# Reading a minibinder's interface with an Azospirillum cupin

Our target is a cupin domain-containing protein from Azospirillum. The site spans several strands and neighbouring loops, mixing hydrophobic side chains with histidines, charged groups and exposed backbone.

Target sequence: MPTADVVRWCDLPSHSAGGVKRHEFLGAGASLKHVAVSAGTSAPRHSHAHEQFVIVVEGRVLLTCEAGPVDLRPGMVIRFDPDAWHSADFVEDTVLIEVNLQPAG

The starting design, a helical minibinder of 87 residues: MEFDFDKAFKKLEEAIDELAEVVERSKDLKEKREASRKVKDALSEFGDRLPSKIAWMIFVQADDPDRLAEIAYKYLDEIKKLGEEAR

The two are predicted to dock like this:
């Protein structure tokens, strides 16, 4: 029987190290992440095997990707194709929501 | 109260060894993700003692267990070197 789940990020499993705290909410089609990042953190260049949307809820991210530099602020969203590289500098304490899609069967 | 680097490192190494084994033998994404979760748990015991680049890369690639397995031993070596420099 189809149902709905209501959760709070703070009640979900989390992992924290190196100025990064991540909560995870798993669905069948996507994994959602709440990511809190301390100002001054840098994310090295990386990519994912899946499509990803990154929503900036709070803070500011100076992101570099194939298309060039992007200044991400609250209310903005960026979408990455699978394997699309990016790196980031978090110039403020930042909160992101990531939507990480499952690969098609 | 005191952080036991050697104990935390051993747990991380064991989790990475398990991940590498699971990735090699299994195609079950749930099993691979469980192994990745154990790596994240072990890494979290280090807290803010780790450079952000190491924590970011391991946490991010845990969503893609095959990719985490590819990079994990490199970062384990980097963490080992950090422990040797501190002690």
């Amino acid at each position: 029987m189809p149902t709905a789940d209501v959760v709070r990020w703070c009640d979900l499993p989390s992992h924290s190290a190196g100025g990064v705290k991540r909560h995870e909410f798993l669905g069948a089609g996507a994994s959602l992440k709440h990511v809190a990042v301390s100002a001054g953190t840098s994310a090295p260049r990386h990519s994912h095997a899946h499509e990803q949307f990154v929503i900036v809820v709070e803070g500011r991210v100076l992101l570099t990707c194939e298309a060039g530099p992007v200044d991400l602020r609250p209310g903005m969203v960026i979408r990455f194709d699978p394997d699309a590289w990016h790196s980031a500098d978090f110039v403020e304490d930042t909160v992101l929501i990531e939507v990480n899609l499952q690969p098609a069967g | 109260m005191e952080f036991d680097f050697d104990k935390a490192f051993k747990k991380l190494e064991e989790a990475i060894d398990e991940l590498a084994e699971v990735v090699e033998r299994s195609k079950d994404l749930k099993e691979k993700r469980e192994a990745s979760r154990k790596v994240k748990d072990a890494l979290s015991e280090f807290g803010d003692r780790l450079p952000s680049k190491i924590a970011w890369m391991i946490f991010v690639q845990a969503d893609d267990p095959d990719r985490l397995a590819e990079i994990a031993y490199k970062y384990l070596d980097e963490i080992k070197k950090l422990g040797e420099e501190a002690r």

Nothing here comes from a binding measurement; every structure and effect is predicted. Each variant is made from the best design so far, called the parent.

## L43E

The binder's Leu43, in helix 2, grazes target Ala17. Is L43E favourable or unfavourable for binding?

Prediction: Strongly unfavourable.

Glu43 rests against target Ala17, while binder Asp48 loses its hydrogen bond to target Gly18. A methyl group probably offers the carboxylate little compensation for shedding water.

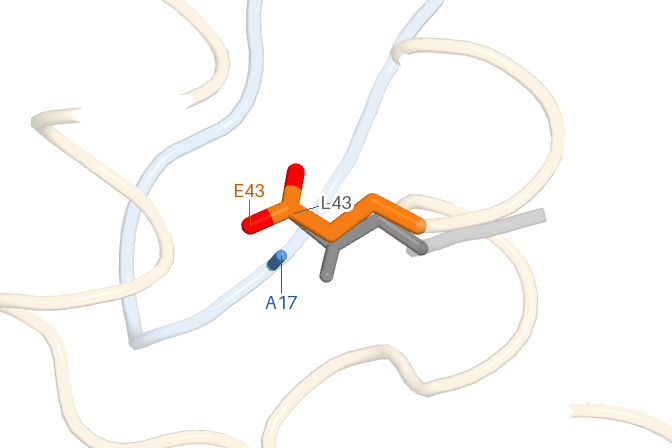
L43E beside target Ala17, with the old side chain gray, the new one orange and target residues blue. Throughout, dashed lines are the polar contacts of just the one model drawn; the text goes by what most predictions agree on, which may be fewer bonds.

## M57F, Q61L and R67Y

Binder Met57 touches target Pro44 and His46, Gln61 hydrogen-bonds to the target's Ser47 backbone, and Arg67 engages target Ser47, His48, Ala49 and Asp83. Do M57F, Q61L and R67Y make a weaker binder?

Prediction: Yes, weaker.

Phe57 keeps only target Pro44, Leu61 meets target His46, and Tyr67 finds no lasting partner. Lost polar contacts may be responsible, though we cannot separate the mutations.

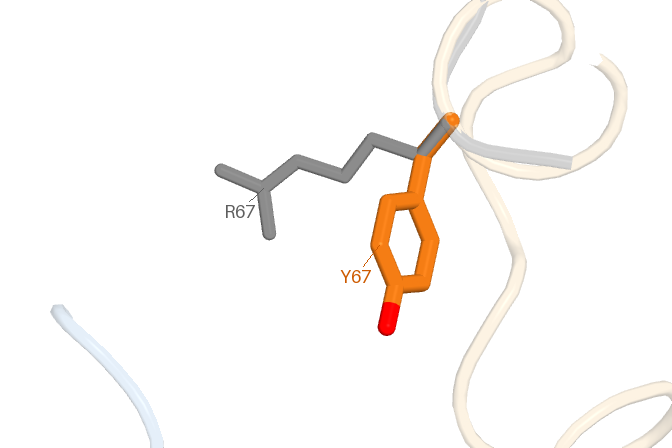
R67Y, with the old binder laid onto the new pose and no target residue near enough to draw.

## S52N

Binder Ser52, in helix 3, lies against target Thr41. Does binding survive S52N intact?

Prediction: No, it weakens.

Asn52 trades that contact for a hydrogen bond to the target's Gly18 backbone. The longer side chain may shift the helix, since binder Phe59 also leaves target Ser16.

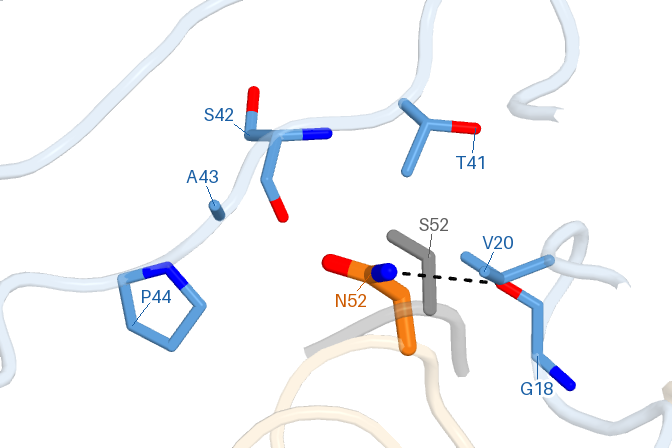
S52N among target Gly18, Val20 and Thr41 to Pro44.

## S44N, K53E and M57A

Binder Ser44 hydrogen-bonds to the target's Ser16 backbone, Lys53 touches target Pro44, and Met57 covers target Pro44 and His46. Would you expect S44N, K53E and M57A to strengthen, weaken or preserve binding?

Prediction: They weaken it greatly.

No reliable bound arrangement emerges. Stripping away methionine's packing is one plausible contributor, but there are no new contacts to judge by.

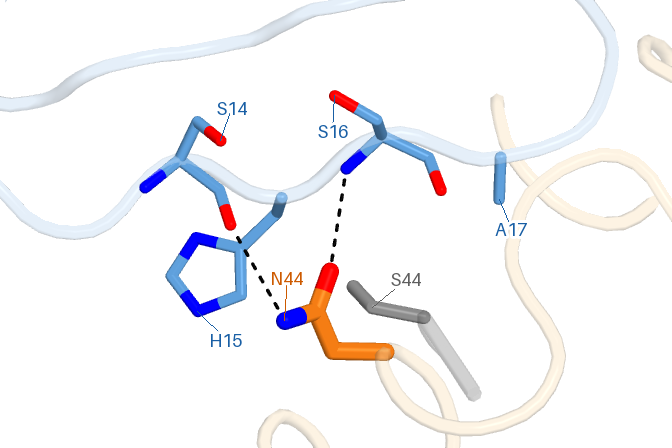
S44N beside target Ser14 to Ala17.

## D41N, S52D and W56N

Binder Asp41 hydrogen-bonds to target His15, and Ser52 touches target Thr41. Binder Trp56 sits among target Val20, Ala43, Pro44, His46 and Phe90. For binding, do we keep or toss D41N, S52D and W56N?

Prediction: Toss; binding worsens sharply.

The binder cannot be placed with confidence. Small, polar asparagine probably fills the hydrophobic pocket poorly, although the other mutations may contribute.

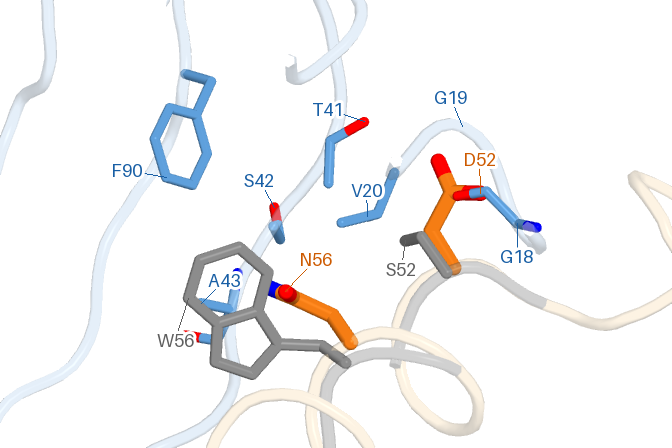
W56N and S52D laid onto the parent's pose, near target Gly18, Val20, Thr41, Ala43 and Phe90.

## V60S

Binder Val60, in helix 3, leans on target His46 and His48. Is V60S favourable or unfavourable for binding?

Prediction: Favourable.

Ser60 only brushes those histidines and target Arg22, so added contact does not explain the gain. Perhaps a small hydroxyl suits these polar surroundings better than branched hydrocarbon. This variant becomes the parent.

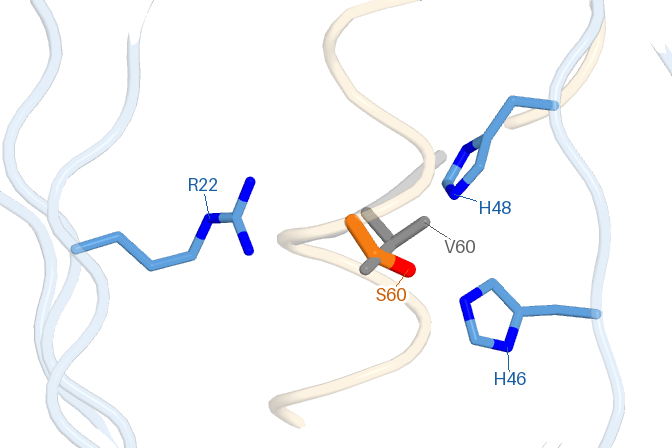
V60S near target Arg22, His46 and His48.

## K40L, S44D and A62S

Binder Lys40 touches target His15 and pairs with target Glu24, but lies near the target's positive Lys33. Binder Ser44 bonds to target Ser16, while Ala62 has no regular partner. Do K40L, S44D and A62S make a weaker binder?

Prediction: No, a stronger one.

Leu40 and Asp44 both touch target His15, Asp44 retains the backbone bond to target Ser16, and Ser62 hydrogen-bonds to target Arg22. Relieved repulsion and new contacts may together outweigh the lost salt bridge. All three mutations carry forward.

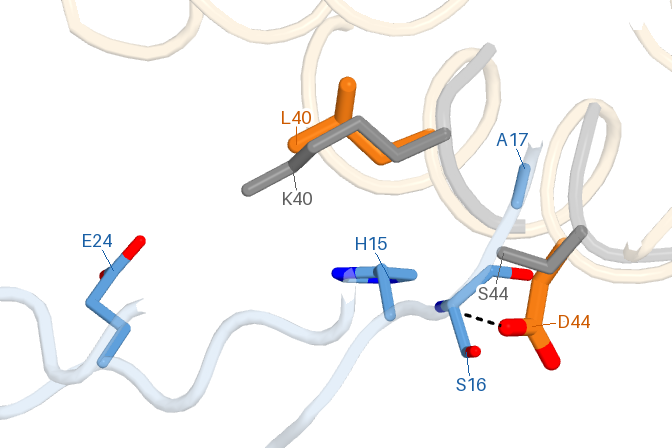
S44D and K40L with target His15, Ser16, Ala17 and Glu24.

## R33Q, S60P and R67Y

In this parent, Arg33 touches target Leu26, Ser60 meets target His46 and bonds through its backbone to target His48, and Arg67 engages target Ala49 and Asp83. Does binding survive R33Q, S60P and R67Y intact?

Prediction: No, it weakens severely.

Gln33 and Tyr67 disengage, while Pro60 rests on target His48. Proline may distort helix 3, compounding the loss of the salt bridge to target Asp83.

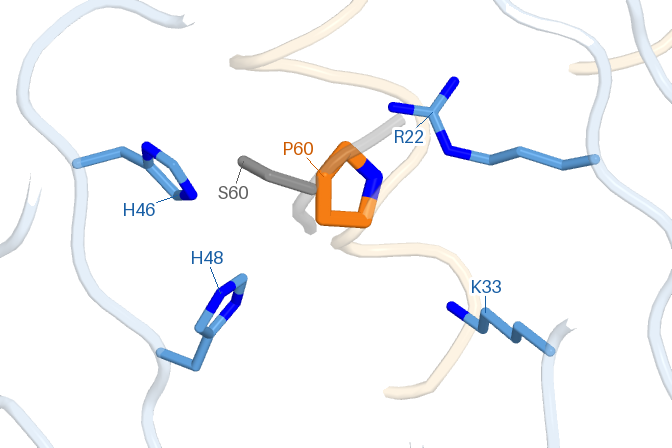
S60P near target Arg22, Lys33, His46 and His48.

## L43P

Binder Leu43 still only skims target Ala17. What is your best estimate: does L43P strengthen, weaken or preserve binding?

Prediction: Weakens it greatly, by this estimate.

The complex has no dependable pose. Proline lacks the backbone hydrogen that helices use, so it probably disrupts helix 2. Together with L43E, this suggests that leucine supports the binder's own structure.

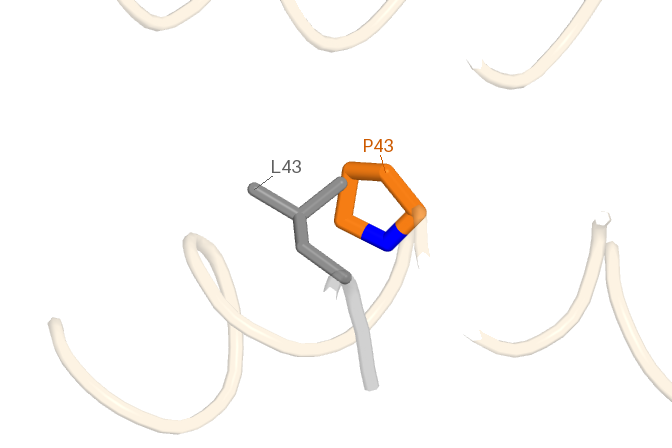
L43P, with no target residue close enough to show.

## S52N and Q61V

Binder Ser52 now touches target Gly18, and Gln61 hydrogen-bonds to the target's Ser47 backbone. S52N with Q61V: keep or toss?

Prediction: Toss; binding is much worse.

Asn52 again bonds to target Gly18, while binder Gly47 loses its backbone bond there. Val61 merely grazes target Lys33, and its side chain cannot hydrogen-bond. The grip on both target loops probably suffers.

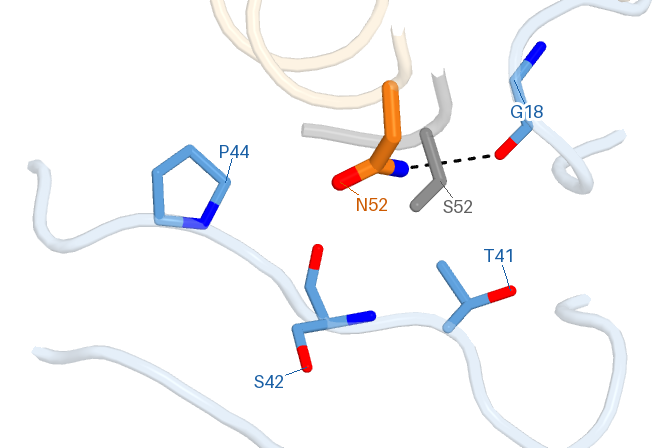
S52N with target Gly18, Thr41, Ser42 and Pro44.

## R67M

Binder Arg67, in helix 4, touches target Ala49 and forms a salt bridge with target Asp83. Is R67M favourable or unfavourable for binding?

Prediction: Unfavourable.

Met67 makes no persistent contact. As with tyrosine earlier, an uncharged side chain apparently cannot replace arginine opposite the aspartate.

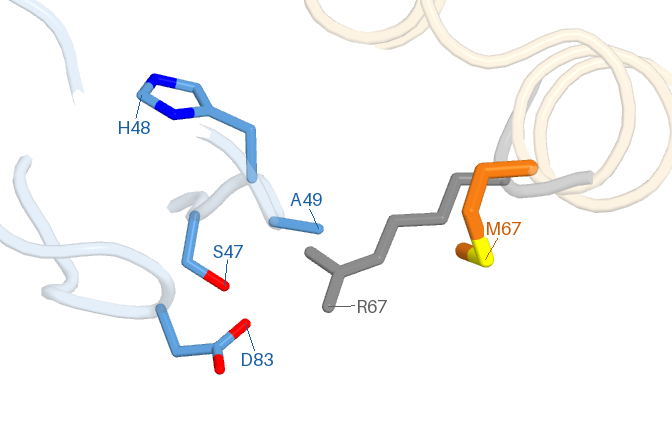
R67M near target Ser47, His48, Ala49 and Asp83.

## M57R

Binder Met57 lies across target Pro44 and His46. Does M57R make a weaker binder?

Prediction: Yes, weaker.

Arg57 keeps target Pro44 and bonds to the target's Arg45 backbone, but leaves His46. Flexible, nonpolar contact with both rings seems worth more than the added hydrogen bond.

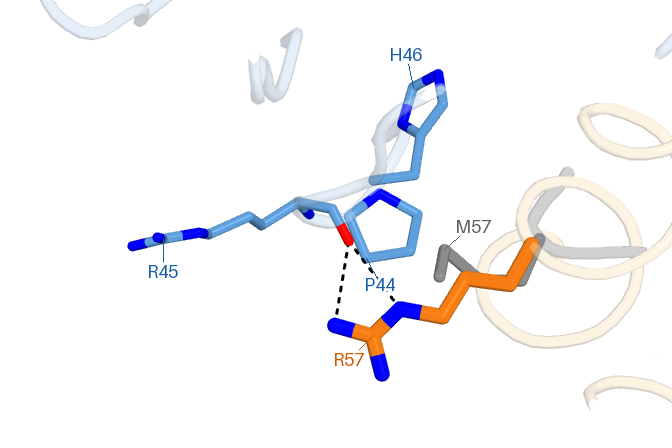
M57R beside target Pro44, Arg45 and His46.

## S62M

Binder Ser62, in a loop, hydrogen-bonds to target Arg22. Does binding survive S62M intact?

Prediction: Yes, essentially intact.

Met62 settles against target Lys33 instead. Either this compensates or the hydrogen bond contributes little. The parent keeps serine.

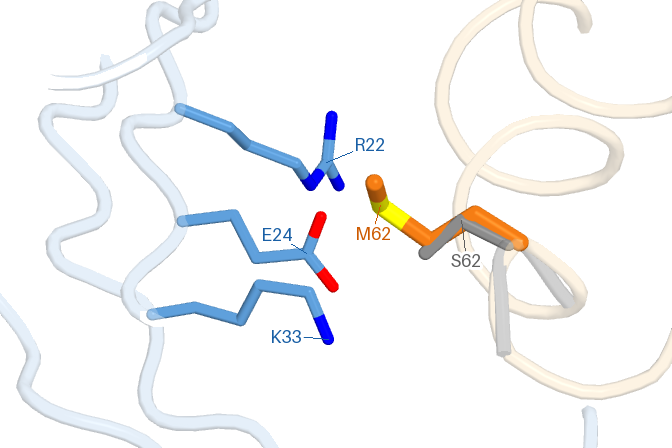
S62M near target Arg22, Glu24 and Lys33.

## M57E and S62A

Binder Met57 covers target Pro44 and His46, and Ser62 bonds to target Arg22. Would you estimate that M57E and S62A strengthen, weaken or preserve binding?

Prediction: They weaken it substantially.

Glu57 retains only target Pro44, and Ala62 has no stable contact. Since position 62 can lose its hydroxyl without evident cost, a charge on methionine's packing surface is the likelier cause, though it is not isolated here.

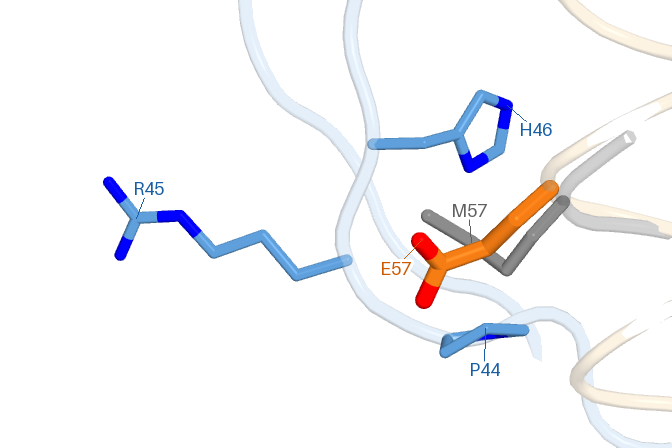
M57E beside target Pro44, Arg45 and His46.

## F5W and W56Y

Binder Phe5, in helix 1, has no sustained target contact. Binder Trp56 touches target Val20, Val35, Val37, Ala43 and Phe90, and both contacts and hydrogen-bonds to target His46. F5W with W56Y: keep or toss?

Prediction: Keep; binding improves.

Tyr56 holds target Val20, Val37, Ala43 and Phe90, and Trp5 stays off the interface. Binder Ser52 gains a hydrogen bond to target Thr41, while binder Ala55 and Met57 reach target Val20 and Ala43, respectively. The smaller ring may let helix 3 seat better, although Trp5 could help through the fold. Both mutations join the parent.

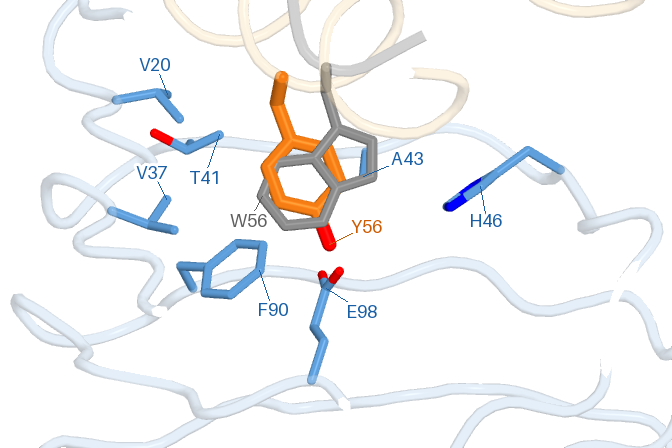
W56Y among target Val20, Val37, Thr41, Ala43, His46 and Phe90.

## L40Y and S60W

Binder Leu40 touches target His15, and the backbone of binder Ser60 bonds to target His48. Are L40Y and S60W favourable or unfavourable for binding?

Prediction: Very unfavourable.

Tyr40 adds target Arg22, and Trp60 engages target His48 and Glu98. However, binder Gln61 loses target Ser47, and binder Ala55 loses target Val20. The bulky rings may wedge established contacts apart.

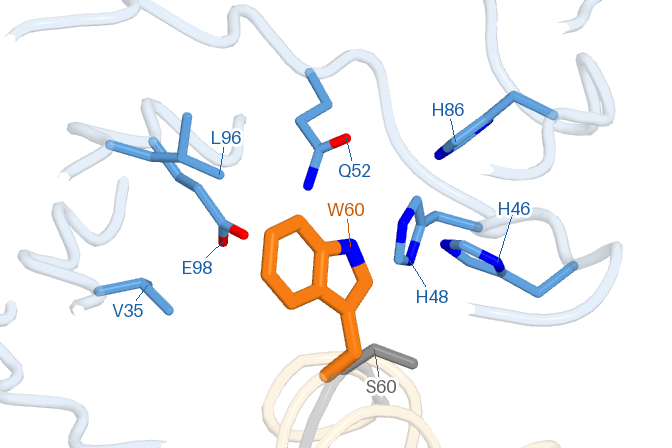
S60W among target Val35, His46, His48, His86 and Glu98.

## D63T

The binder's loop residue Asp63 pairs with target Lys33 and hydrogen-bonds to target Ser31 and Asn100, but sits near the target's negative Glu24. Does D63T make a weaker binder?

Prediction: No, binding is about unchanged.

Thr63 hydrogen-bonds to target Lys33 and touches target His50 and Asn100. Losing both attraction and repulsion may roughly cancel out. The parent retains aspartate.

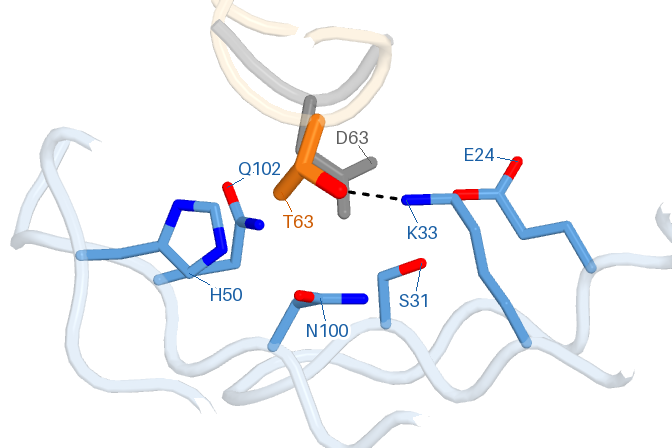
D63T near target Glu24, Ser31, Lys33, His50 and Asn100.

## R33T and G47I

Binder Arg33 rests on target Leu26, and the binder's loop residue Gly47 bonds backbone to backbone with target Gly18. Does binding survive R33T and G47I intact?

Prediction: No, it weakens drastically.

The binder's placement becomes uncertain. Isoleucine may obstruct the close backbone approach that glycine permits, though R33T could share the blame.

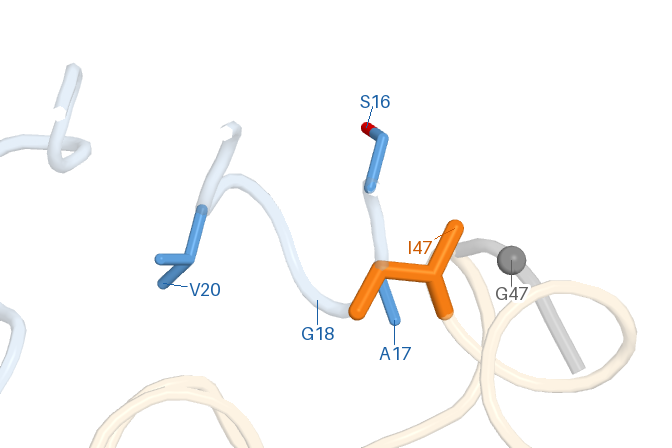
G47I laid onto the parent's pose, beside target Ser16, Ala17, Gly18 and Val20.

## What does this target want from a binder?

The best design carries F5W, K40L, S44D, W56Y, V60S and A62S. It is predicted to bind far better than the start, with a confidently modelled interface.

Final sequence: MEFDWDKAFKKLEEAIDELAEVVERSKDLKEKREASRKVLDALDEFGDRLPSKIAYMIFSQSDDPDRLAEIAYKYLDEIKKLGEEAR

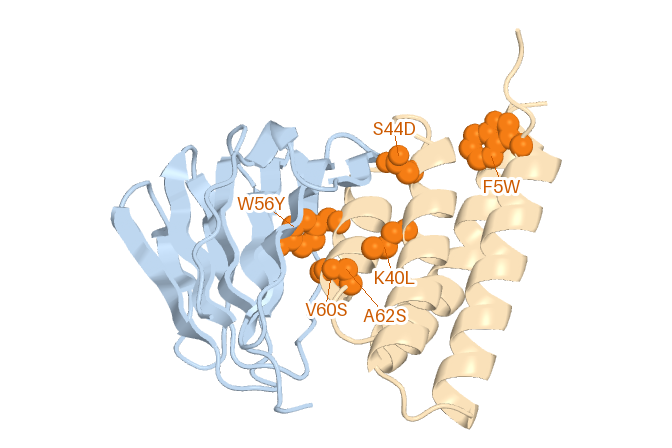
The final complex, with the target pale blue, the binder pale orange and side chains that differ from the start as orange spheres.

The predictions favour a hydrophobic centre on binder helix 3: an aromatic ring at 56 against target Val20, Val37, Ala43 and Phe90, and methionine at 57 across target Pro44 and His46. Binder Phe59, never mutated, covers target His15 to Ala17. Nearby, small serines are preferred at binder positions 52 and 60.

Around that centre, they favour binder Gly47 against target Gly18, Gln61 bonding to target Ser47, and Arg67 pairing with target Asp83. Binder Leu40 and Asp44 suit target His15, although they arrive together with Ser62. Binder positions 62 and 63 tolerate some change.

They disfavour proline in the contacting helices, glutamate in place of binder Leu43, charge at 57, and probably bulk at 47 or 60. A new hydrogen bond or a larger ring seldom pays, in these models, when it displaces contacts the binder already has.